# Shaping a minibinder against the ferric uptake regulation protein

The target was the bacterial ferric uptake regulation protein, and the starting design was a helical minibinder of 63 residues. Every structure and outcome here is a prediction, and no binding measurements were involved.

Target sequence: MKAKKEEEIFADYASRKNLKHSGRRDAILKIFLKSEKHLTVDELFQLARKASPGIGYATIYRTLKHFCASGLCREFKCEDGFTRYEHLYGHEHHDHLICTQCGKFVEVVHPSIEKLQAQIAEREGFILTKHKLELYGVCKNCRKK

Starting design: SEEEEDELIDMLYEVFKEAGIPPNADYLKALLKGKDYGKFKFSKKELKKIKKEIKILKKALKS

This is the structural model for those sequences.
Amino acid sequence: MKAKKEEEIFADYASRKNLKHSGRRDAILKIFLKSEKHLTVDELFQLARKASPGIGYATIYRTLKHFCASGLCREFKCEDGFTRYEHLYGHEHHDHLICTQCGKFVEVVHPSIEKLQAQIAEREGFILTKHKLELYGVCKNCRKK
Amino acid sequence: SEEEEDELIDMLYEVFKEAGIPPNADYLKALLKGKDYGKFKFSKKELKKIKKEIKILKKALKS
């Protein structure tokens, strides 16, 4: 169900961009959709290579760029120098904690933060229509605990 | 060309893997364009080796 919806989104993107049909790209998409919420090019490459050993590293990189352009993911760069690709579709997320070292992604919701945001908007005479909160830090594991 | 660049990236990936250097697609692409790599903490020796390999690979693709 869920994977079928994302597959339709990418198929529509591919049609709009006149991308040739690619069995390799279809296989990569299925692997990406089953993978962790965020991963590097190398992490996806290792997963894809197990399923199809002939897939090149550059192919994974280029395909991830297509996934991002289609709206299935976004990129963010961590302090370790590696770009992570975060799943966007199928996630009902307003607030996130993101580890700058490893890219660990934690969904958070706190009513007091929502209340403070509304108070700030009211104080400045704004009608608040939406917000986005991303908190960048270092996760427990990267703090070597 | 795009295909030529992809082949260089694949070759360079294998060089990094054999050398024990964690592969980084953004870094590999930047290296091919001769850009600054200060964030990836390579030693001067490692950078010299990497530049040599890029030269060899580019030469091989032109033939």
């Amino acid at each position: 169900m869920k994977a079928k919806k994302e597959e339709e989104i990418f198929a529509d993107y591919a049609s709009r961009k006149n991308l040739k049909h690619s069995g390799r790209r279809d296989a990569i998409l299925k692997i990406f959709l089953k993978s962790e919420k965020h991963l590097t090019v190398d992490e996806l490459f290792q997963l894809a290579r197990k399923a199809s050993p002939g897939i090149g590293y550059a192919t994974i990189y280029r395909t991830l760029k297509h996934f991002c352009a289609s709206g299935l993911c976004r990129e963010f760069k961590c302090e370790d120098g590696f770009t992570r690709y975060e799943h966007l579709y199928g996630h009902e997320h307003h607030d996130h904690l993101i580890c700058t070292q490893c890219g660990k992604f934690v969904e958070v919701v706190h009513p007091s933060i929502e209340k403070l945001q509304a108070q700030i908007a009211e104080r400045e005479g704004f009608i608040l229509t939406k917000h986005k909160l991303e908190l960048y830090g270092v996760c427990k594991n990267c703090r070597k605990k | 060309s795009e295909e030529e660049e992809d082949e260089l990236i694949d070759m360079l990936y294998e060089v990094f893997k054999e050398a024990g250097i964690p592969p980084n697609a953004d870094y590999l692409k930047a290296l091919l364009k001769g850009k600054d790599y200060g964030k990836f903490k390579f030693s001067k020796k490692e950078l010299k080796k990497i530049k040599k390999e890029i030269k060899i690979l580019k030469k091989a693709l032109k033939s």

The binder's first helix laid Ile9, Asp10 and Tyr13 against target Tyr57 and its neighbours, while Glu2 and Asp6 paired with target Arg62. Loop residue Asn24 reached target Gly81 and Phe82. On the second helix, Ala25 sat against target Val41, Tyr57 and Tyr61, and Asp26 hydrogen-bonded to target Thr83.

Each step mutated the parent sequence, meaning the best design up to that point. Residues belong to the binder unless marked as the target's.

## Step 1: E2Q, K29V, K33E

Glu2 formed a salt bridge with target Arg62, Lys29 lay against target Tyr61, and Lys33 had no lasting contact. The model predicted improved binding, and all three mutations were kept.

Gln2 hydrogen-bonded to target Arg62, Val29 stayed on target Tyr61, and Glu33 remained free. Tyr37 newly reached target Lys77 and the Gly81 backbone. Removing two lysines may have suited this positively charged surface.

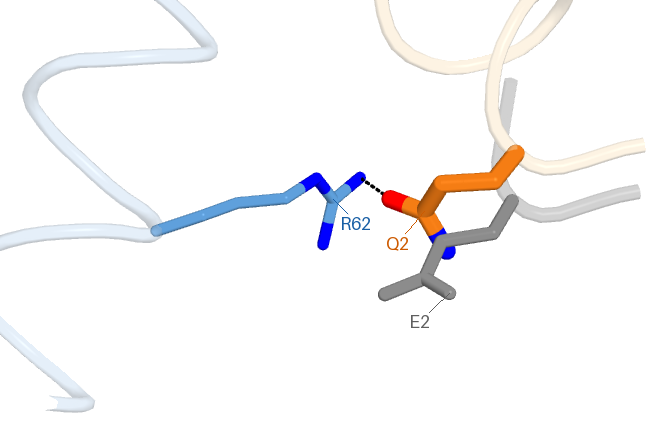
E2Q beside target Arg62, with the old side chain gray, the new one orange and target residues blue. In every panel, a dashed line is a polar contact in that particular model; some don't hold up in repeat predictions, and the text doesn't count them.

## Step 2: L28I, G38D

Leu28 on the second helix grazed target Tyr57, while loop residue Gly38 had no partner. Carrying these mutations, the modelled complex appeared more stable than the parent's, so both were retained.

Ile28 still only grazed, and Asp38 found no partner either, leaving the gain unexplained by contacts.

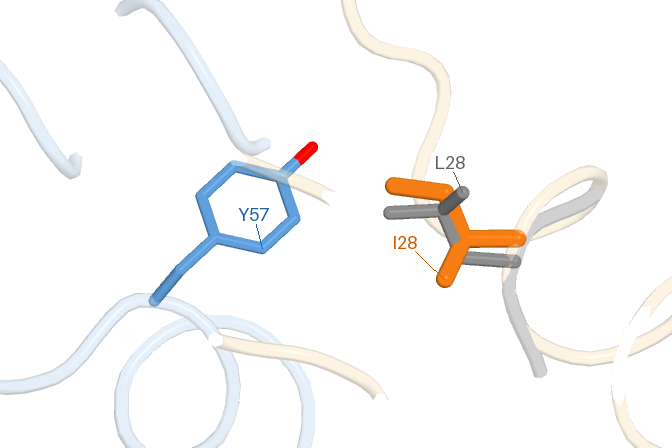
L28I beside target Tyr57.

## Step 3: P22L, N24F

Both loop residues rested on target Phe82, and Asn24 also hydrogen-bonded to the target's Gly81 backbone. The variant's predicted grip was far looser than before.

Leu22 kept its packing, but Phe24 only brushed target Tyr57 and Phe82, and Ile9 left target Tyr57. Phenylalanine's side chain cannot replace asparagine's hydrogen bond, which probably mattered.

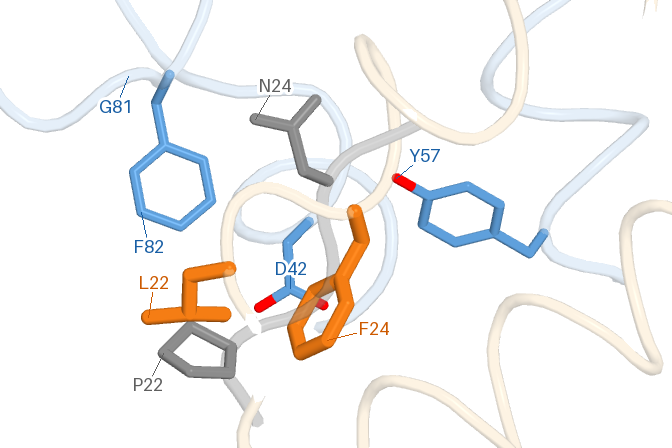
P22L and N24F with target Asp42, Tyr57, Gly81 and Phe82.

## Step 4: E5D, F42L

Glu5 on the first helix paired with target Arg62, while loop residue Phe42 made no regular contact. The binder was predicted to be tighter, and it became the parent sequence.

The shorter Asp5 gave up the salt bridge and Leu42 stayed free, but Phe40 settled onto target Phe82. That aromatic packing may have outweighed the lost ion pair.

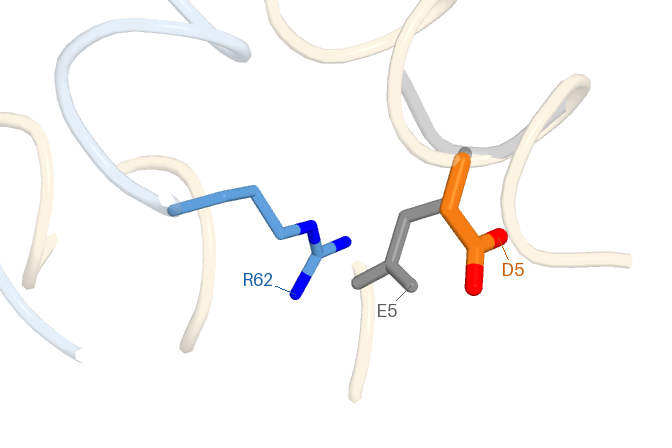
E5D beside target Arg62.

## Step 5: N24V, A25W

Asn24 held target Gly81 and Phe82. Ala25 nestled against target Val41, Tyr57 and Tyr61, with its backbone hydrogen-bonded to that Tyr57. Predicted binding fell far short of the parent's.

The model could not place this binder reliably. Tryptophan was probably too large for alanine's niche, and valine lacks a hydrogen-bonding side chain.

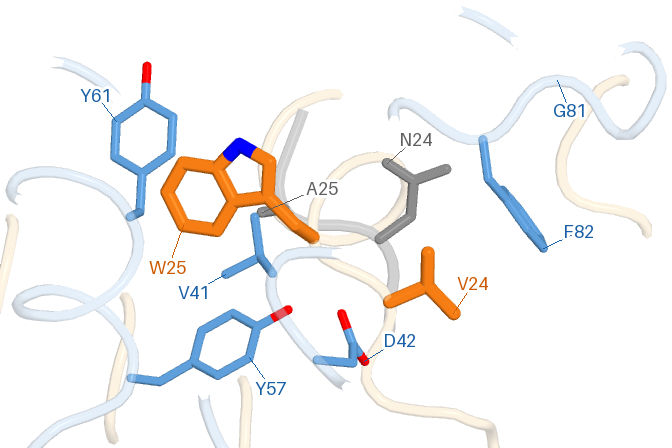
N24V and A25W with target Val41, Tyr57, Tyr61, Gly81 and Phe82.

## Step 6: K17Q, K39I

Lys17 on the first helix sat near the like-charged target Arg49, and loop residue Lys39 skimmed target residues 78 to 81. The pair was classed as reducing predicted affinity.

Gln17 removed the charge conflict and Ile39 leaned on target Lys77 and Gly81, but Tyr37 lost its hydrogen bond to target Gly81. Those gains apparently did not compensate.

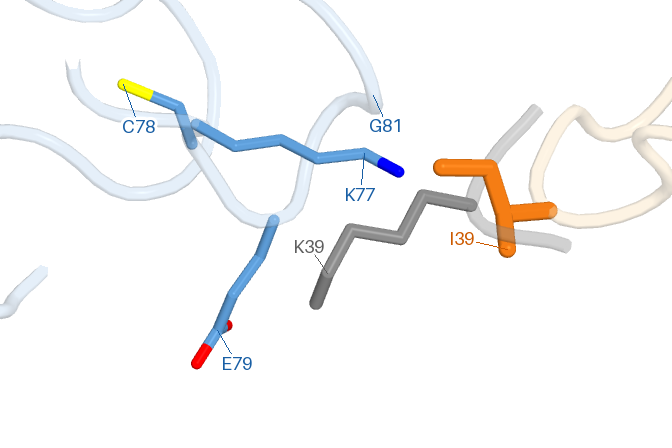
K39I with target Lys77, Cys78, Glu79 and Gly81.

## Step 7: P22I, K39S

Pro22 lay on target Phe82, and Lys39 skimmed target residues 78 to 81. The model predicted essentially unaltered binding, so the parent stayed.

Ile22 preserved the packing, and Ser39 touched only lightly. Pro23 gained target Tyr57 while Tyr13 lost its hydrogen bond to target Asp42, perhaps an even trade.

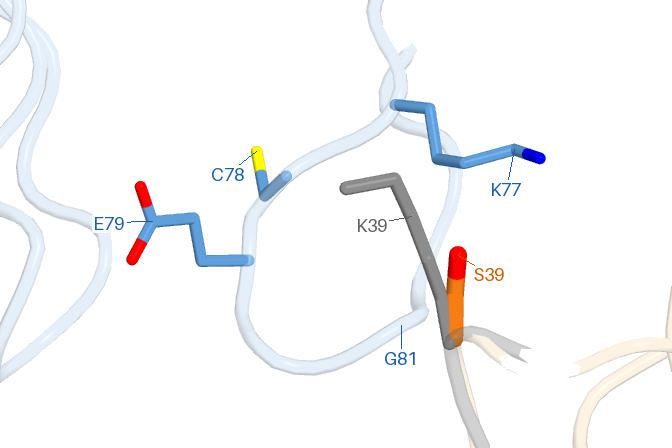
K39S with target Lys77, Cys78, Glu79 and Gly81.

## Step 8: Q2E, F40S

Gln2 rested against target Arg62, and Phe40 against target Phe82. With these mutations, the modelled complex appeared less stable.

Glu2 restored its salt bridge, but Ser40 lost touch with the target and Tyr37 released target Gly81. An extra ion pair seemingly could not replace these loop contacts.

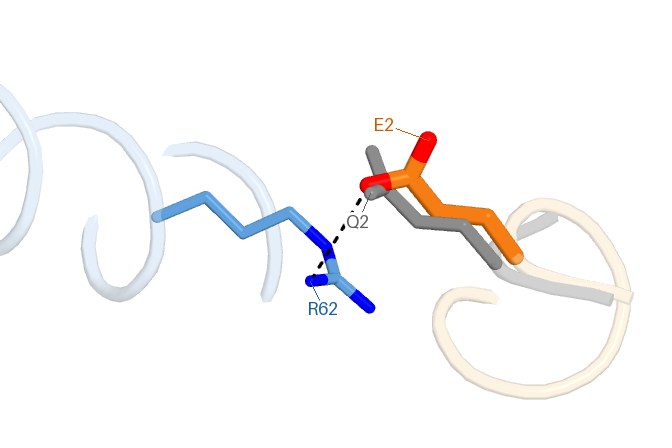
Q2E beside target Arg62.

## Step 9: I9W, D10N, V29Y

Ile9 packed against target Tyr57 and Ala58, Asp10 hydrogen-bonded to both their backbones, and Val29 touched target Tyr61. The computed grip was much looser.

Trp9 and Tyr29 both pressed on target Tyr61, and Asn10 bonded only to target Tyr57. Asp26 lost a salt bridge with target Lys65, and Tyr37 and Phe40 lost their holds. Crowding and weaker backbone bonding were both plausible causes.

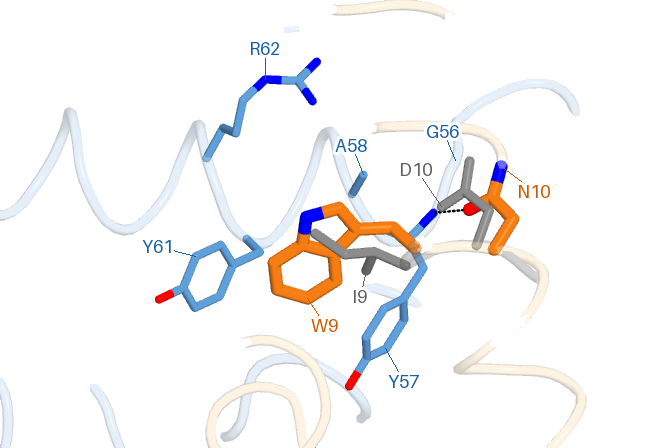
I9W and D10N with target Gly56, Tyr57, Ala58, Tyr61 and Arg62.

## Step 10: N24V, A25M

Asn24 bonded to target Gly81, and Ala25 fitted among target Val41, Tyr57 and Tyr61. This binder was predicted to be far looser than the parent.

Val24 kept target Phe82 but not the hydrogen bond. Met25 lost target Val41 and the backbone bond to target Tyr57, while Asp26 and Val29 also lost contacts. The longer side chain may have propped the second helix away.

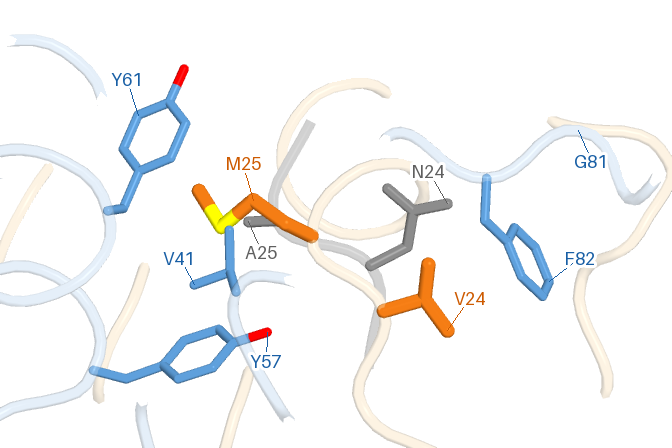
N24V and A25M with target Val41, Tyr57, Tyr61, Gly81 and Phe82.

## Step 11: P23L, V29E

Loop residue Pro23 brushed target Asp42, Tyr57 and Phe82, and Val29 lay on target Tyr61. In predicted binding, the variant greatly underperformed the parent.

Leu23 packed against target Tyr57, and Glu29 paired with target Lys65 but approached the like-charged target Glu75. The binder shifted, costing Ala25 its contact with target Val41 and its backbone bond. The new contacts probably came at the expense of the central fit.

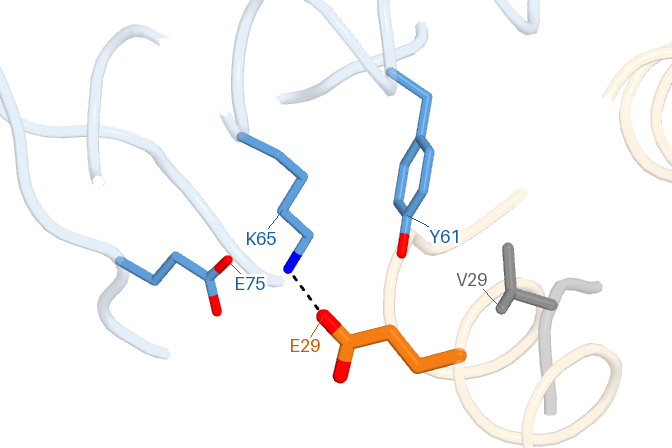
V29E with target Tyr61, Lys65 and Glu75.

## Step 12: Q2Y, K39R

Gln2 lay against target Arg62, and Lys39 lightly touched target residues 78 to 81. The pair was classed as roughly neutral for predicted affinity and was not kept.

Tyr2 maintained the packing, and Arg39 hydrogen-bonded to the backbones of target Lys77 and Cys78. Such peripheral bonds may add little because water competes for them.

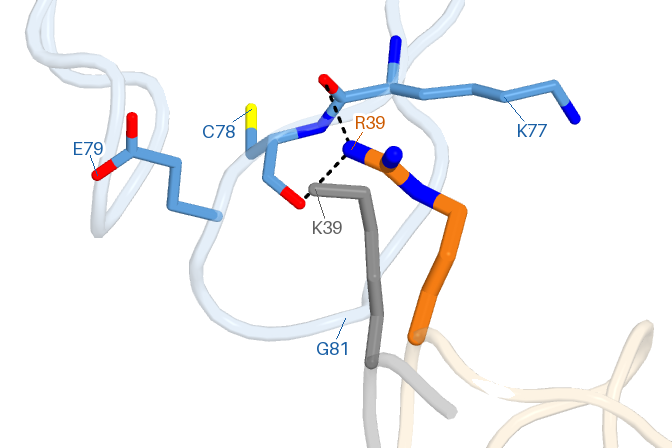
K39R with target Lys77, Cys78, Glu79 and Gly81.

## Step 13: A19M, L32V

Neither Ala19 on the first helix nor Leu32 on the second had a lasting target contact. The model predicted improved binding, and both mutations were carried forward.

Neither new residue engaged the target, but Pro23 now packed against target Asp42 and Glu33 paired with target Arg62. Repacking within the binder may have adjusted its seating.

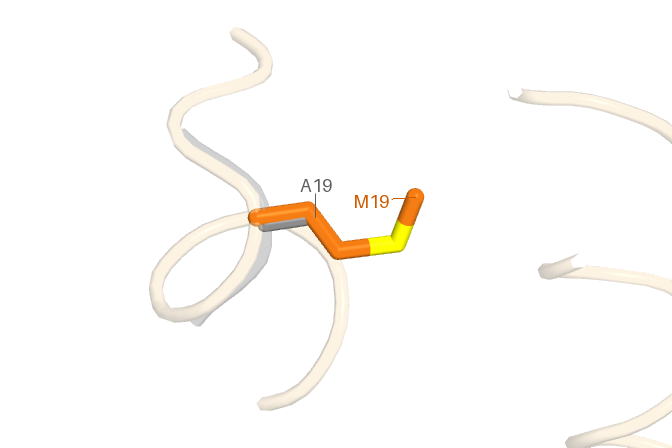
A19M, with no target residue close enough to draw.

## Step 14: D5E, D26N, Y37P

Asp5 grazed target Arg62, Asp26 engaged target Lys65 and Thr83, and Tyr37 bonded to target Gly81. The modelled complex appeared less stable than the parent's.

Glu5 regained its salt bridge, but Glu33 lost its own. Neutral Asn26 kept only target Thr83, and Pro37 and Phe40 were disengaged. These losses likely outweighed the gain.

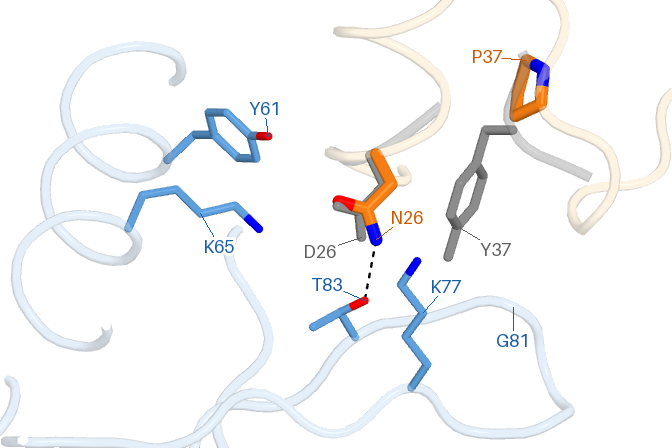
D26N and Y37P with target Tyr61, Lys65, Lys77, Gly81 and Thr83.

## Step 15: D5Y, D26H

Asp5 lightly touched target Arg62, while Asp26 paired with target Lys65 and hydrogen-bonded to target Thr83. The predicted grip was far looser than before.

Tyr5 found no partner. His26 traded aspartate's bonds for one to target Tyr85 and packing around target Tyr61 and Thr83, while Ile9, Pro23 and Glu33 lost contacts. A bulky, mostly neutral ring seemed a poor substitute for a compact acid.

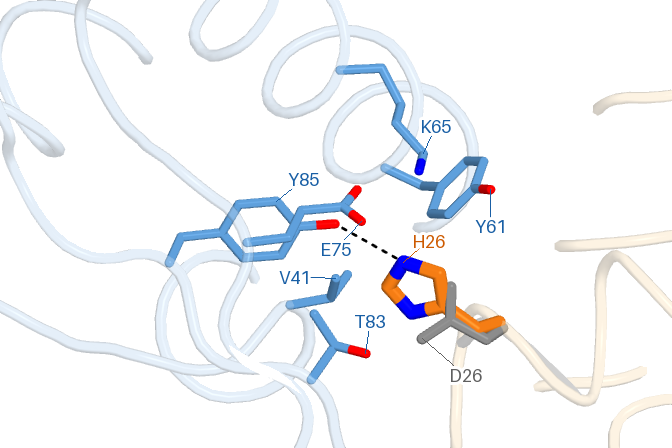
D26H with target Tyr61, Lys65, Thr83 and Tyr85.

## Step 16: D5S, I28Y

Asp5 and Ile28 only brushed target Arg62 and Tyr57, respectively. The binder was expected to be much looser than the parent.

Ser5 changed little. Tyr28 packed against target Tyr57, but Ile9 lost that partner, and Tyr37 and Phe40 lost their holds. The larger ring may have displaced better contacts.

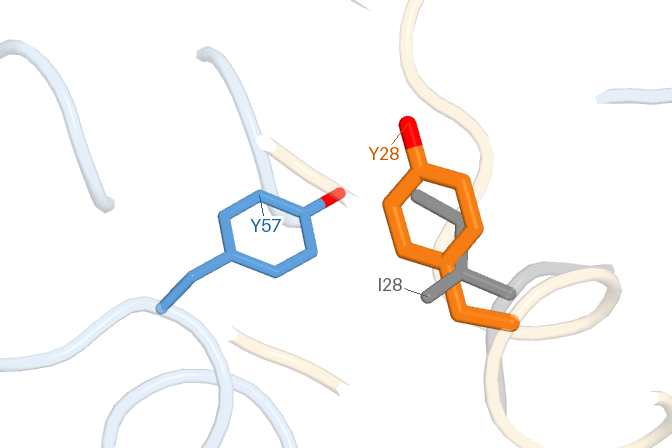
I28Y beside target Tyr57.

## Step 17: I54V, S63Q

Ile54 on the third helix and the terminal Ser63 had no regular target contact. Predicted binding roughly paralleled the parent's, and the parent stayed.

Neither replacement engaged the target, which probably explains the similar result, although Pro23 lost its packing on target Asp42.

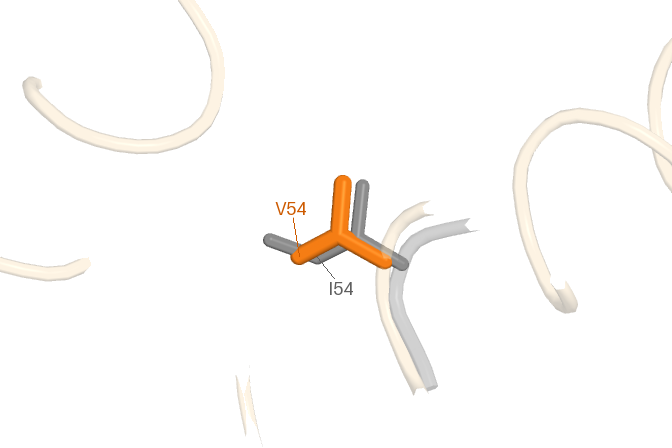
I54V, with no target residue close enough to draw.

## Step 18: P22K, K39F

Pro22 now only skimmed target Phe82, and Lys39 skimmed target Asp80 and Gly81. The pair was classed as about neutral for predicted affinity and was set aside.

Lys22 lay on target Phe82, while Phe39 made no lasting contact. Ile28 replaced Ile9 against target Tyr57, and Tyr37 switched its bond from target Gly81 to Lys77. Such exchanges may have cancelled out.

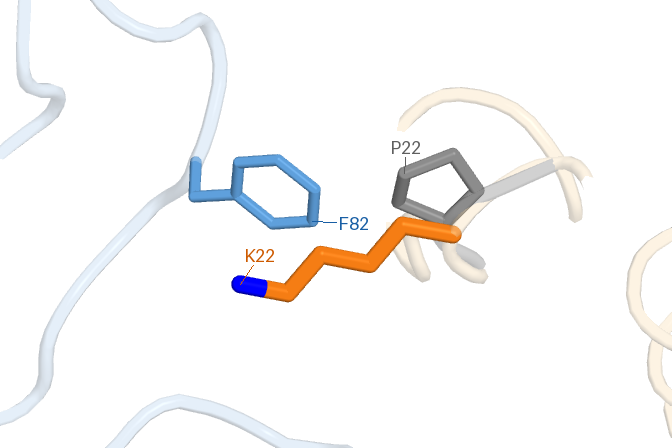
P22K beside target Phe82.

## Step 19: I9L, N24T

Ile9 packed against target Tyr57 and Ala58, and Asn24 held target Gly81 and Phe82. The model predicted severely impaired binding.

Leu9 kept only target Ala58, and Thr24 only target Phe82. Glu33 and Tyr37 also lost their bonds. Even these conservative mutations apparently lacked the shape or reach needed.

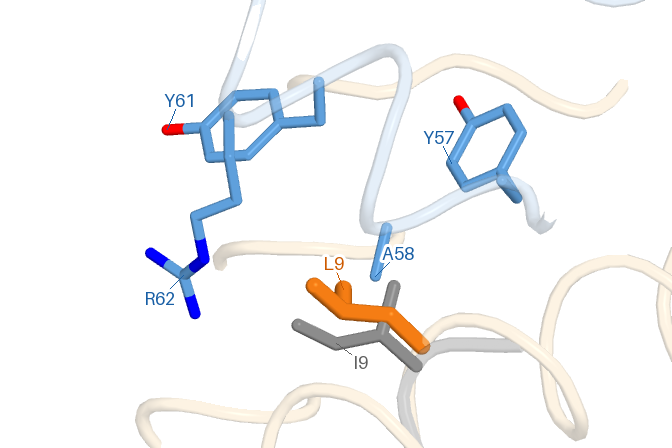
I9L with target Tyr57, Ala58, Tyr61 and Arg62.

## What the predictions favored

The best design came from step 13 and combined the mutations of steps 1, 2, 4 and 13. It was predicted to bind far better than the start, with a confidently modelled interface.

Final design: SQEEDDELIDMLYEVFKEMGIPPNADYIVALVEGKDYDKFKLSKKELKKIKKEIKILKKALKS

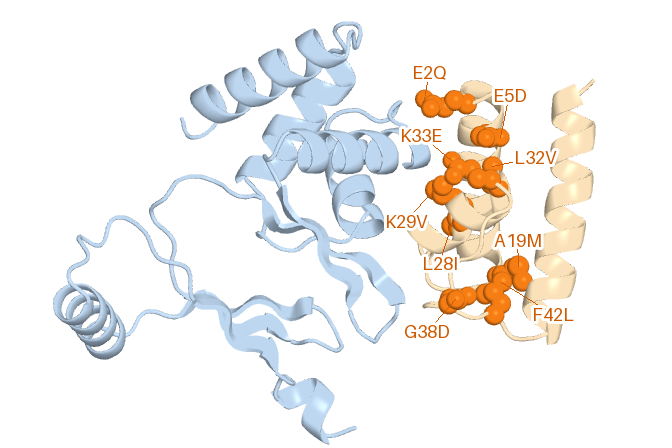
The final complex, with the target pale blue, the binder pale orange and side chains that differ from the start as orange spheres.

Mutations always came in groups, so individual preferences are inferences. The predictions favored a close fit around target Tyr57 and Tyr61, with branched, hydrophobic Ile9, tiny Ala25 and modestly sized Ile28 and Val29. Tyr13, never varied, added aromatic packing and hydrogen bonds to target Asp42 and Gln46.

Polar side chains held the target's backbone: Asp10 at target Tyr57 and Ala58, and Asn24 and Tyr37 at target Gly81. Phe40 supplied a ring against target Phe82. Acids met the target's positive charges, with Asp26 at target Lys65, Asp6 and Glu33 at target Arg62, and Glu14 at target Arg49. Positions 2, 22 and 39 were more permissive.

The predictions argued against replacing Asn24, removing the charge of Asp26, or adding bulk at positions 9, 25 and 28. New contacts were best avoided when they disturbed the central fit.